Student: The target is the flagellar protein FliJ from Listeria: MKGATEMNKVDEITRQINCLSEEICETENAQHQLKRTEEALVMHFHRKKKFFNSMQIYWRTGDMANRIADRILQLQREENKTMDCLAEQQTGVRRQILALEIKEDELYRARKKAWEEDE

The starting nanobody, numbered sequentially, is: QVQLVESGGGLVQAGGSLRLSCAASGSVSGSAEMGWYRQAPGKERELVAAITSRGRTDYADSVKGRFTISRDNAKNTVYLQMNSLKPEDTAVYYCNFARVLNPDDPDDVEDYWGKGTPVTVSS

Co-folded model of the target and the binder:
């Protein structure tokens, strides 16, 4: 028997919903942090490109000019790899938010069912 | 299987506006993310805006304040209102529909893509 057990079913699902809401908030905070990281990396690579472009104006020919051109190419490859990795992480966080929304929907349906069964 | 049909692209002068639409059909039930990506010639495809069934949005920094994504869940249609358009916005815009099949494994994902709709912003 178990009137107390039935009364706690809705409360237990509500507790799970609250825990899930905290996880969603934490995941949204991670998404915002990735956006800040993106902004910082854009500025980082912008500064590096500006530095090498100024050296290129000063060193127009010869071995130094060739070395500067090589470094600019290396910098572009580094930027592409870094920004691609960041985009993959951002996609993963968006997928996690979607997965958490599915779990949230399931819990709301379960709570509604438990509520209706107590009546 | 999900089919995506984009519309609303075209040629517009800088400072102008366009509204893109994407309708999803087929097995579209359940929670999904829909959104817009763009690809300019010689560049990789990048996210422009995304929206979940619950209305959570994500925007590229380059379009914040100018572009607005919205969604009609009853029609399974997503809209992108593009204002204050710049030549840098010139690209092919692709609709995306993404669904997590198992919420305990977010990497188990169905992705569907539209054919793309060209947008050209002239100066």
């Amino acid at each position: 028997m178990k009137g107390a057990t039935e009364m706690n079913k809705v409360d237990e699902i509500t507790r799970q919903i609250n825990c899930l809401s905290e996880e969603i908030c934490e995941t949204e905070n991670a998404q915002h942090q990735l956006k800040r990281t993106e902004e910082a990396l854009v500025m980082h690579f912008h500064r590096k490109k500006k530095f090498f472009n100024s050296m290129q104006i000063y060193w127009r020919t010869g071995d130094m000019a060739n070395r500067i051109a090589d470094r600019i190419l290396q910098l572009q490859r580094e930027e592409n790899k870094t920004m691609d990795c960041l985009a993959e992480q951002q996609t993963g966080v968006r997928r996690q938010i979607l997965a958490l929304e599915i779990k949230e929907d399931e819990l709301y349906r379960a709570r509604k069912k438990a509520w209706e069964e107590d009546e | 299987q999900v089919q995506l049909v984009e519309s609303g692209g075209g040629l517009v002068q800088a400072g102008g506006s366009l509204r893109l639409s994407c309708a999803a059909s087929g097995s579209v039930s359940g929670s999904a993310e829909m959104g817009w990506y763009r690809q300019a010639p010689g560049k990789e495809r990048e996210l422009v805006a995304a929206i979940t069934s619950r209305g959570r949005t994500d925007y590229a920094d380059s379009v914040k304040g100018r572009f607005t994504i919205s969604r009609d869940n009853a029609k399974n249609t997503v809209y992108l209102q593009m204002n204050s358009l710049k030549p840098e916005d010139t690209a092919v815009y692709y609709c995306n529909f993404a669904r997590v099949l198992n919420p305990d494994d977010p990497d188990d994902v169905e992705d569907y893509w539209g054919k793309g709709t060209p947008v050209t912003v002239s100066s």

Tutor: All structures and outcomes here are computed predictions, with no experimental confirmation.

Student: The first round is R56->I. In the binder's CDR2, R56 forms salt bridges with target E28 and E101. Is the variant predicted to be better, worse or tied?

Tutor: Worse, with no reliable binding pose. Isoleucine is short and uncharged, so it probably cannot bridge those glutamates.

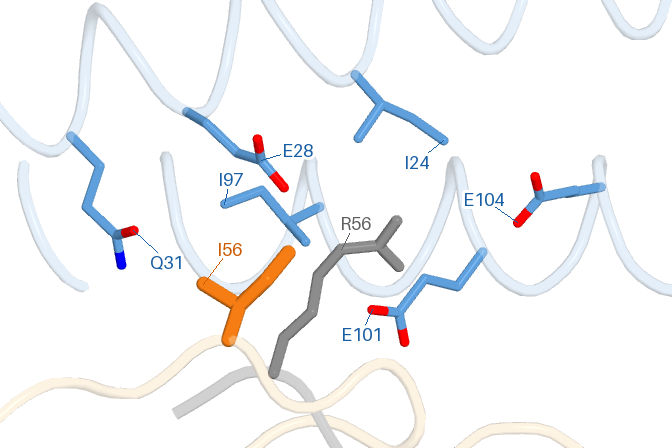
R56->I near target E28 and E101, with the old side chain gray, the new one orange and target residues blue. Each close-up shows one of several predicted models, with close polar atoms joined by dashes; the description keeps to bonds found in a majority of the models.

Student: Next is Y59->P + P103->D. The backbone of Y59 in CDR2 hydrogen-bonds to target K35, while P103 in CDR3 rests on target A99, I102 and K103. Does this outperform the start in predicted binding?

Tutor: No, it falls far short, and the model cannot place it confidently. Proline may distort the backbone, or aspartate may suit that partly nonpolar patch poorly.

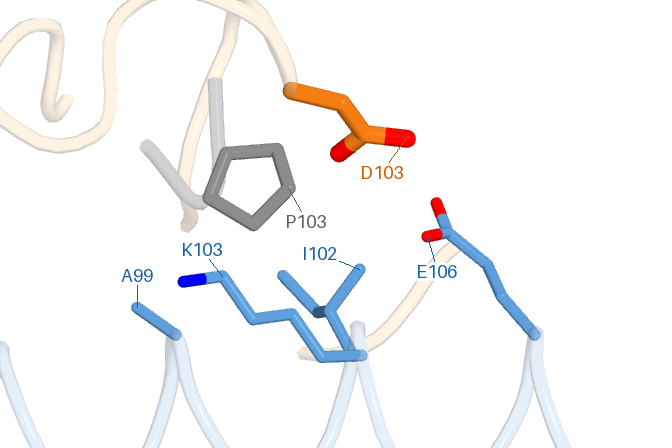
P103->D overlaid on the earlier pose, near target A99, I102 and K103.

Student: In CDR1, S31 hydrogen-bonds to target D105. With S31->P, is binding expected to be more or less avid?

Tutor: More avid, so we keep it. P31 packs against target I102 and D105, and binder V100 now reaches I102 too. Nonpolar contact apparently outweighs the lost hydrogen bond.

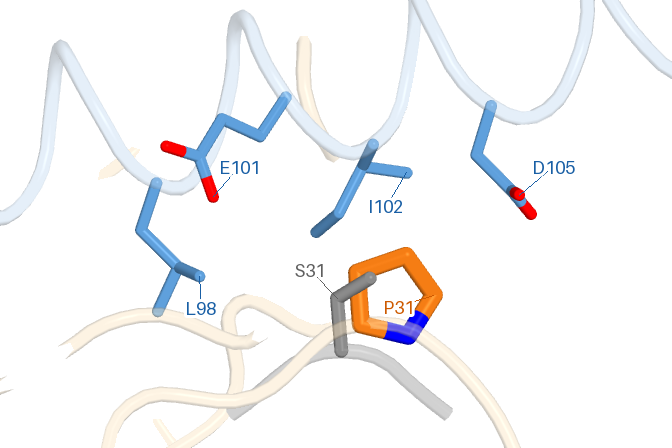
S31->P near target I102 and D105.

Student: A98 in CDR3 only grazes target L98. Is A98->E a predicted improvement over the best design so far?

Tutor: No, a step backward. E98 gains a salt bridge with target R95, but binder Y37 loses its hydrogen bond to target R94, and P31 leaves target D105. Those losses may outweigh the gain.

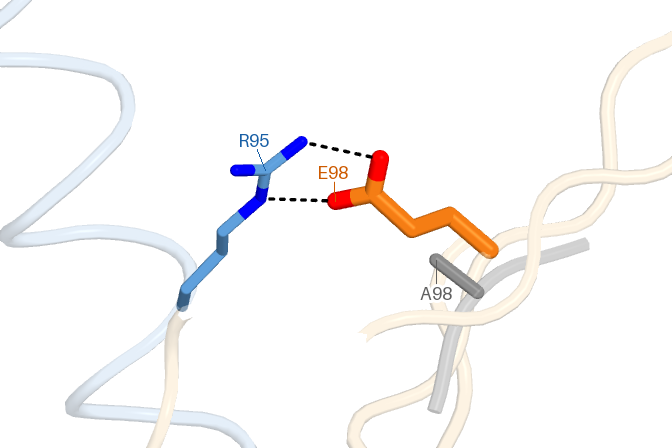
A98->E beside target R95.

Student: T52 in CDR2 packs against target E101 and hydrogen-bonds to it. Does T52->V damage the modelled interface?

Tutor: Yes, predicted binding suffers badly, and no dependable pose emerges. Valine is similar in shape but lacks the hydroxyl, suggesting that a polar group matters here.

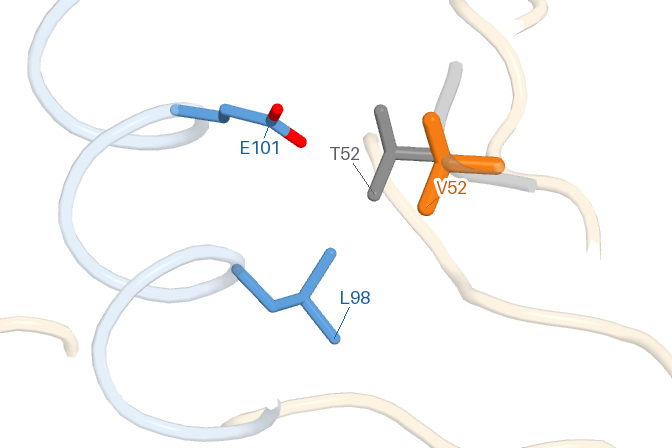
T52->V near target L98 and E101.

Student: Consider E33->D + R56->V. E33 in CDR1 pairs with target R94 and touches L98; R56 now pairs with target E28, E101 and E104. Is this predicted to harm binding?

Tutor: Yes, severely, leaving the pose uncertain. Losing R56 already hurt on its own, so we cannot tell what shortening E33 costs.

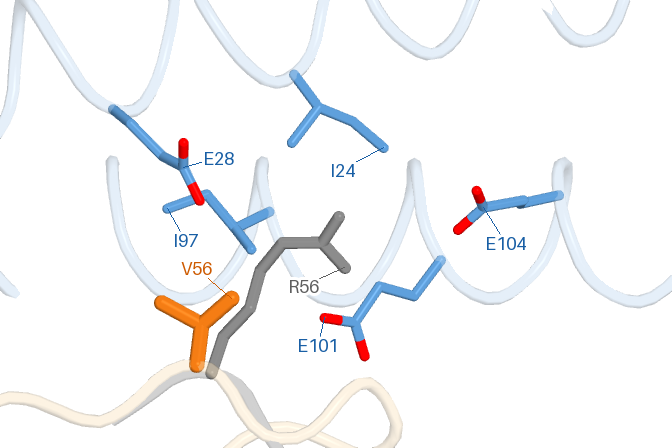
R56->V overlaid on the earlier pose, near target E28, E101 and E104.

Student: D104 in CDR3 forms a salt bridge with target K103. How does the prediction rate D104->E: better, worse or tied?

Tutor: About tied, so D104 stays. Glutamate makes the same bridge, and either length seems to serve.

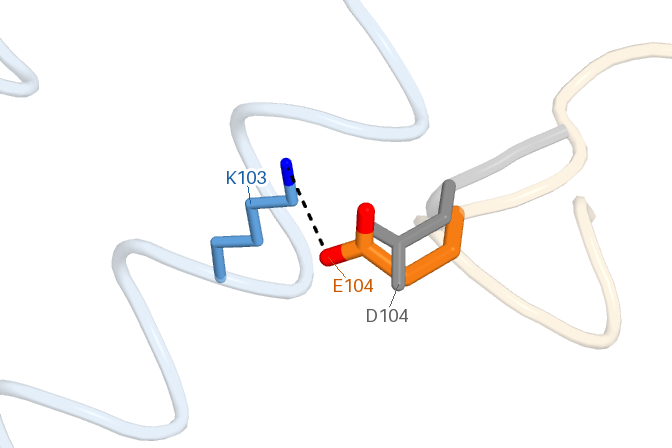
D104->E beside target K103.

Student: Now R54->H + V109->D. R54 in CDR2 lies against target E101 and Y108 and pairs with E104; V109 in CDR3 leans on target R95. Is this expected to beat the best design so far?

Tutor: No, it does far worse. H54 hydrogen-bonds to target E101 and D105 but lacks the salt bridge. D109 hardly reaches R95, and binder P106 comes away from target R95, Q96 and A99. Either swap could be responsible.

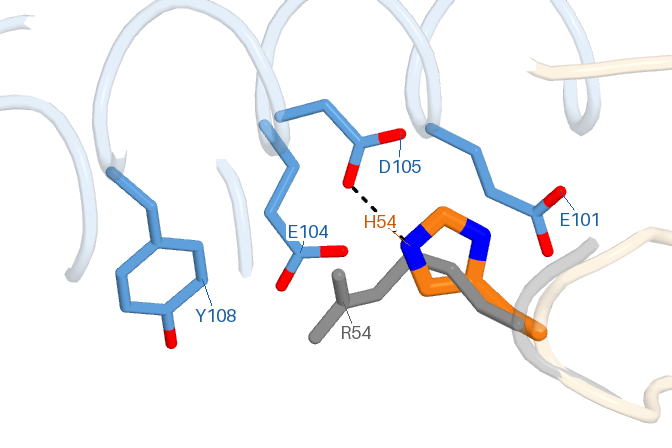
R54->H near target E101, E104, D105 and Y108.

Student: What about A32->N + D58->Y? A32 in CDR1 brushes target L98. D58 in CDR2 hydrogen-bonds to target Q31, pairs with K35 and touches R94. Is predicted binding stronger or weaker?

Tutor: Stronger, and both swaps carry forward. N32 still makes little contact. Y58 gives up the salt bridge but keeps the hydrogen bond and packs against Q31 and R94. Binder E33 gains a bridge to target R95, while T52 lets go of target E101. The ring's broader surface may help, though neither swap is tested alone.

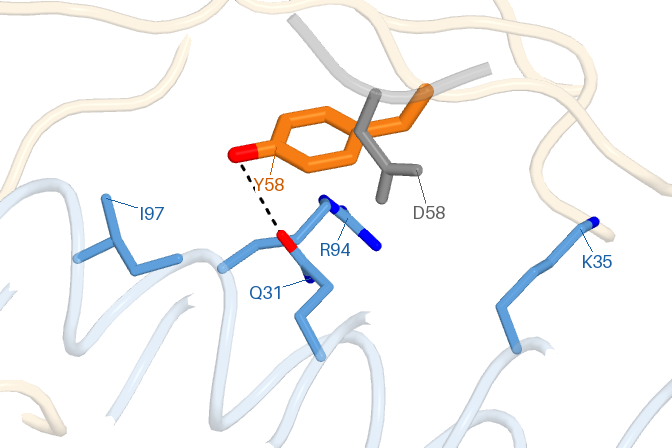
D58->Y near target Q31, K35 and R94.

Student: Take R54->I + R56->N. R54 pairs with target E104 and D105, and R56 with E28 and E101. Does the model see an improvement?

Tutor: No, a large step backward, without a trustworthy pose. Removing both positive charges probably leaves little to hold that acidic patch.

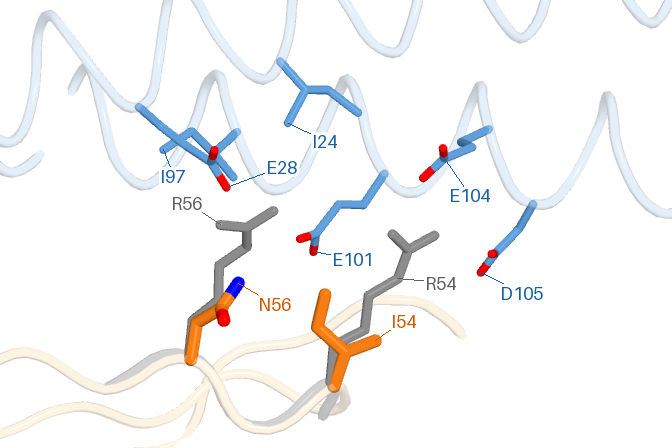
R54->I + R56->N overlaid on the earlier pose, near target E28, E101, E104 and D105.

Student: Next, Y58->R + P106->F. Y58 contacts target Q31 and R94, and P106 in CDR3 covers target R95, Q96 and A99. Is the interface predicted to suffer?

Tutor: Yes, greatly. R58 puts a positive charge beside R94, and binder E33 loses its bridge to R95. F106 keeps proline's partners. Repulsion is plausible, but the changed CDR3 loop could also contribute.

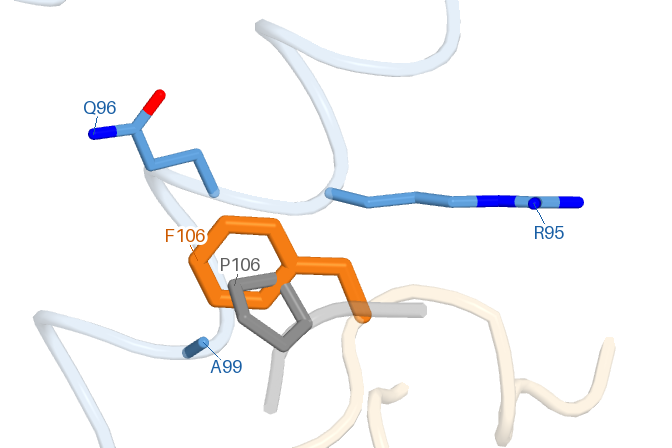
P106->F near target R95, Q96 and A99.

Student: In R56->P + V100->F, R56 has its bridges to target E28 and E101, and V100 in CDR3 sits against target L98 and A99. Is harm to binding expected?

Tutor: Yes, a great deal, and the pose is unresolved. Proline removes the charge and constrains the backbone. Phenylalanine might crowd the site, but losing R56 obscures its effect.

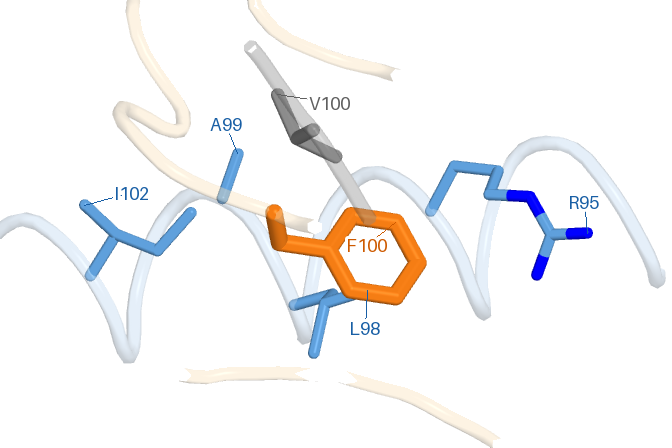
V100->F overlaid on the earlier pose, near target L98, A99 and I102.

Student: R54 hydrogen-bonds to the backbone of target E101, besides pairing with E104 and D105. Is R54->M better, worse or tied in the prediction?

Tutor: Worse. M54 only skims E101 and D105, and binder Y59 loses its bond to target K35. Methionine is long but neutral, so length alone seems insufficient.

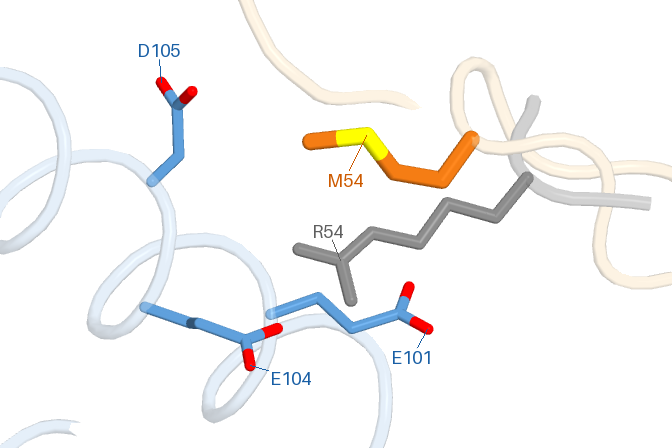
R54->M near target E101, E104 and D105.

Student: Now T52->S + A98->E. T52 currently has no steady target contact, and A98 lightly touches target R95 and L98. Does this outperform the best design so far in modelled binding?

Tutor: Yes, and both are kept. S52 retains a hydroxyl and just grazes L98. E98 packs against R95 and forms a salt bridge with it, while binder E33 loses its own. Binder P31 gains contact with target E101, and D61 with V42. A98->E hurt earlier, so its value may depend on S52 or on the intervening N32 and Y58.

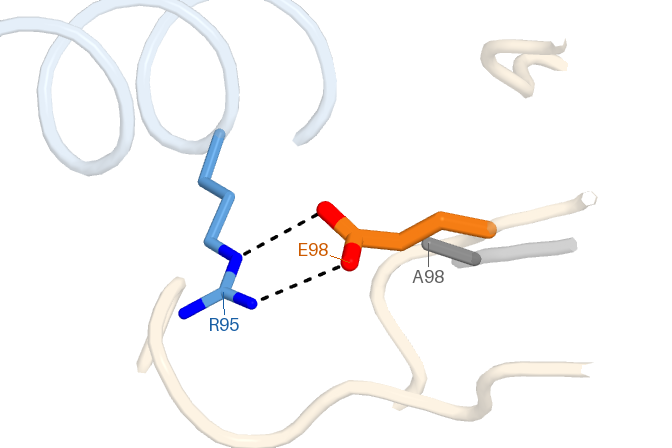
A98->E next to target R95.

Student: E98 holds that salt bridge with target R95. Is E98->W predicted to bind more or less avidly?

Tutor: Far less avidly. W98 packs against target R95 and L98 but cannot pair by charge. Although binder E33 regains R95, P31 loses target E101 and Y59 loses K35. The missing charge, the bulk or both may be to blame.

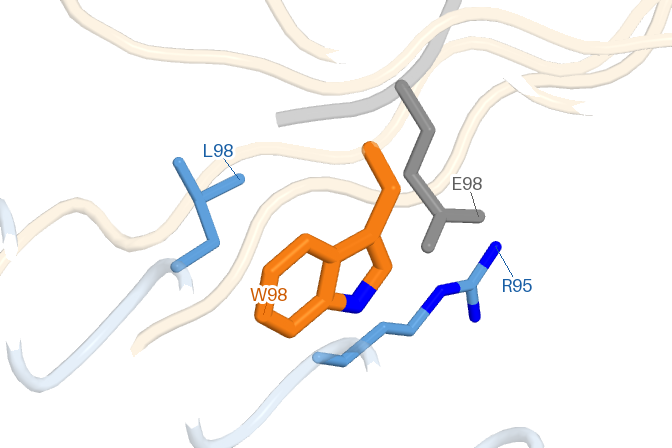
E98->W near target R95 and L98.

Student: Which design comes out best overall?

Tutor: The one with S31->P + A32->N + T52->S + D58->Y + A98->E. It has a confident modelled interface and is predicted to bind far better than the start: QVQLVESGGGLVQAGGSLRLSCAASGSVSGPNEMGWYRQAPGKERELVAAISSRGRTYYADSVKGRFTISRDNAKNTVYLQMNSLKPEDTAVYYCNFERVLNPDDPDDVEDYWGKGTPVTVSS

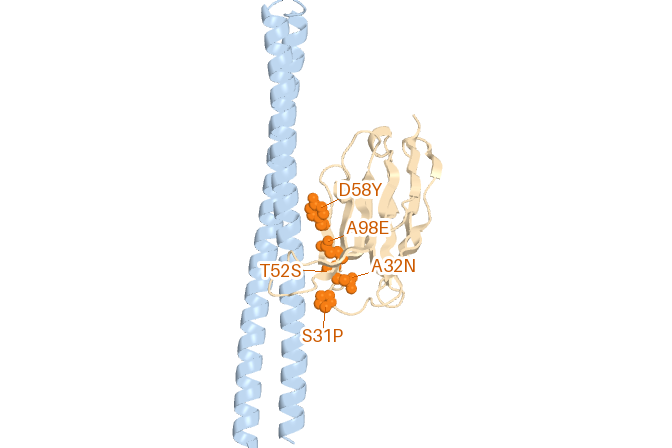
The final complex, with the target pale blue, the binder pale orange and side chains that differ from the start as orange spheres.

Student: So what does this target want from a binder?

Tutor: The predictions favor charges matched to its helical surface. Binder R54 and R56 serve the acidic patch of target E28, E101, E104 and D105, and every variant replacing either fares worse. Acidic side chains at binder 33, 98 and 104 meet target R94, R95 and K103, though E98 appears only conditionally helpful.

Between the charges, the favored design packs binder P31, V100, P103 and P106 along the target stretch from R95 to K103, with Y58 against R94 and a small hydroxyl-bearing residue at 52. The predictions argue against valine at 52, tryptophan at 98 and, less certainly, a positive charge at 58 beside target R94.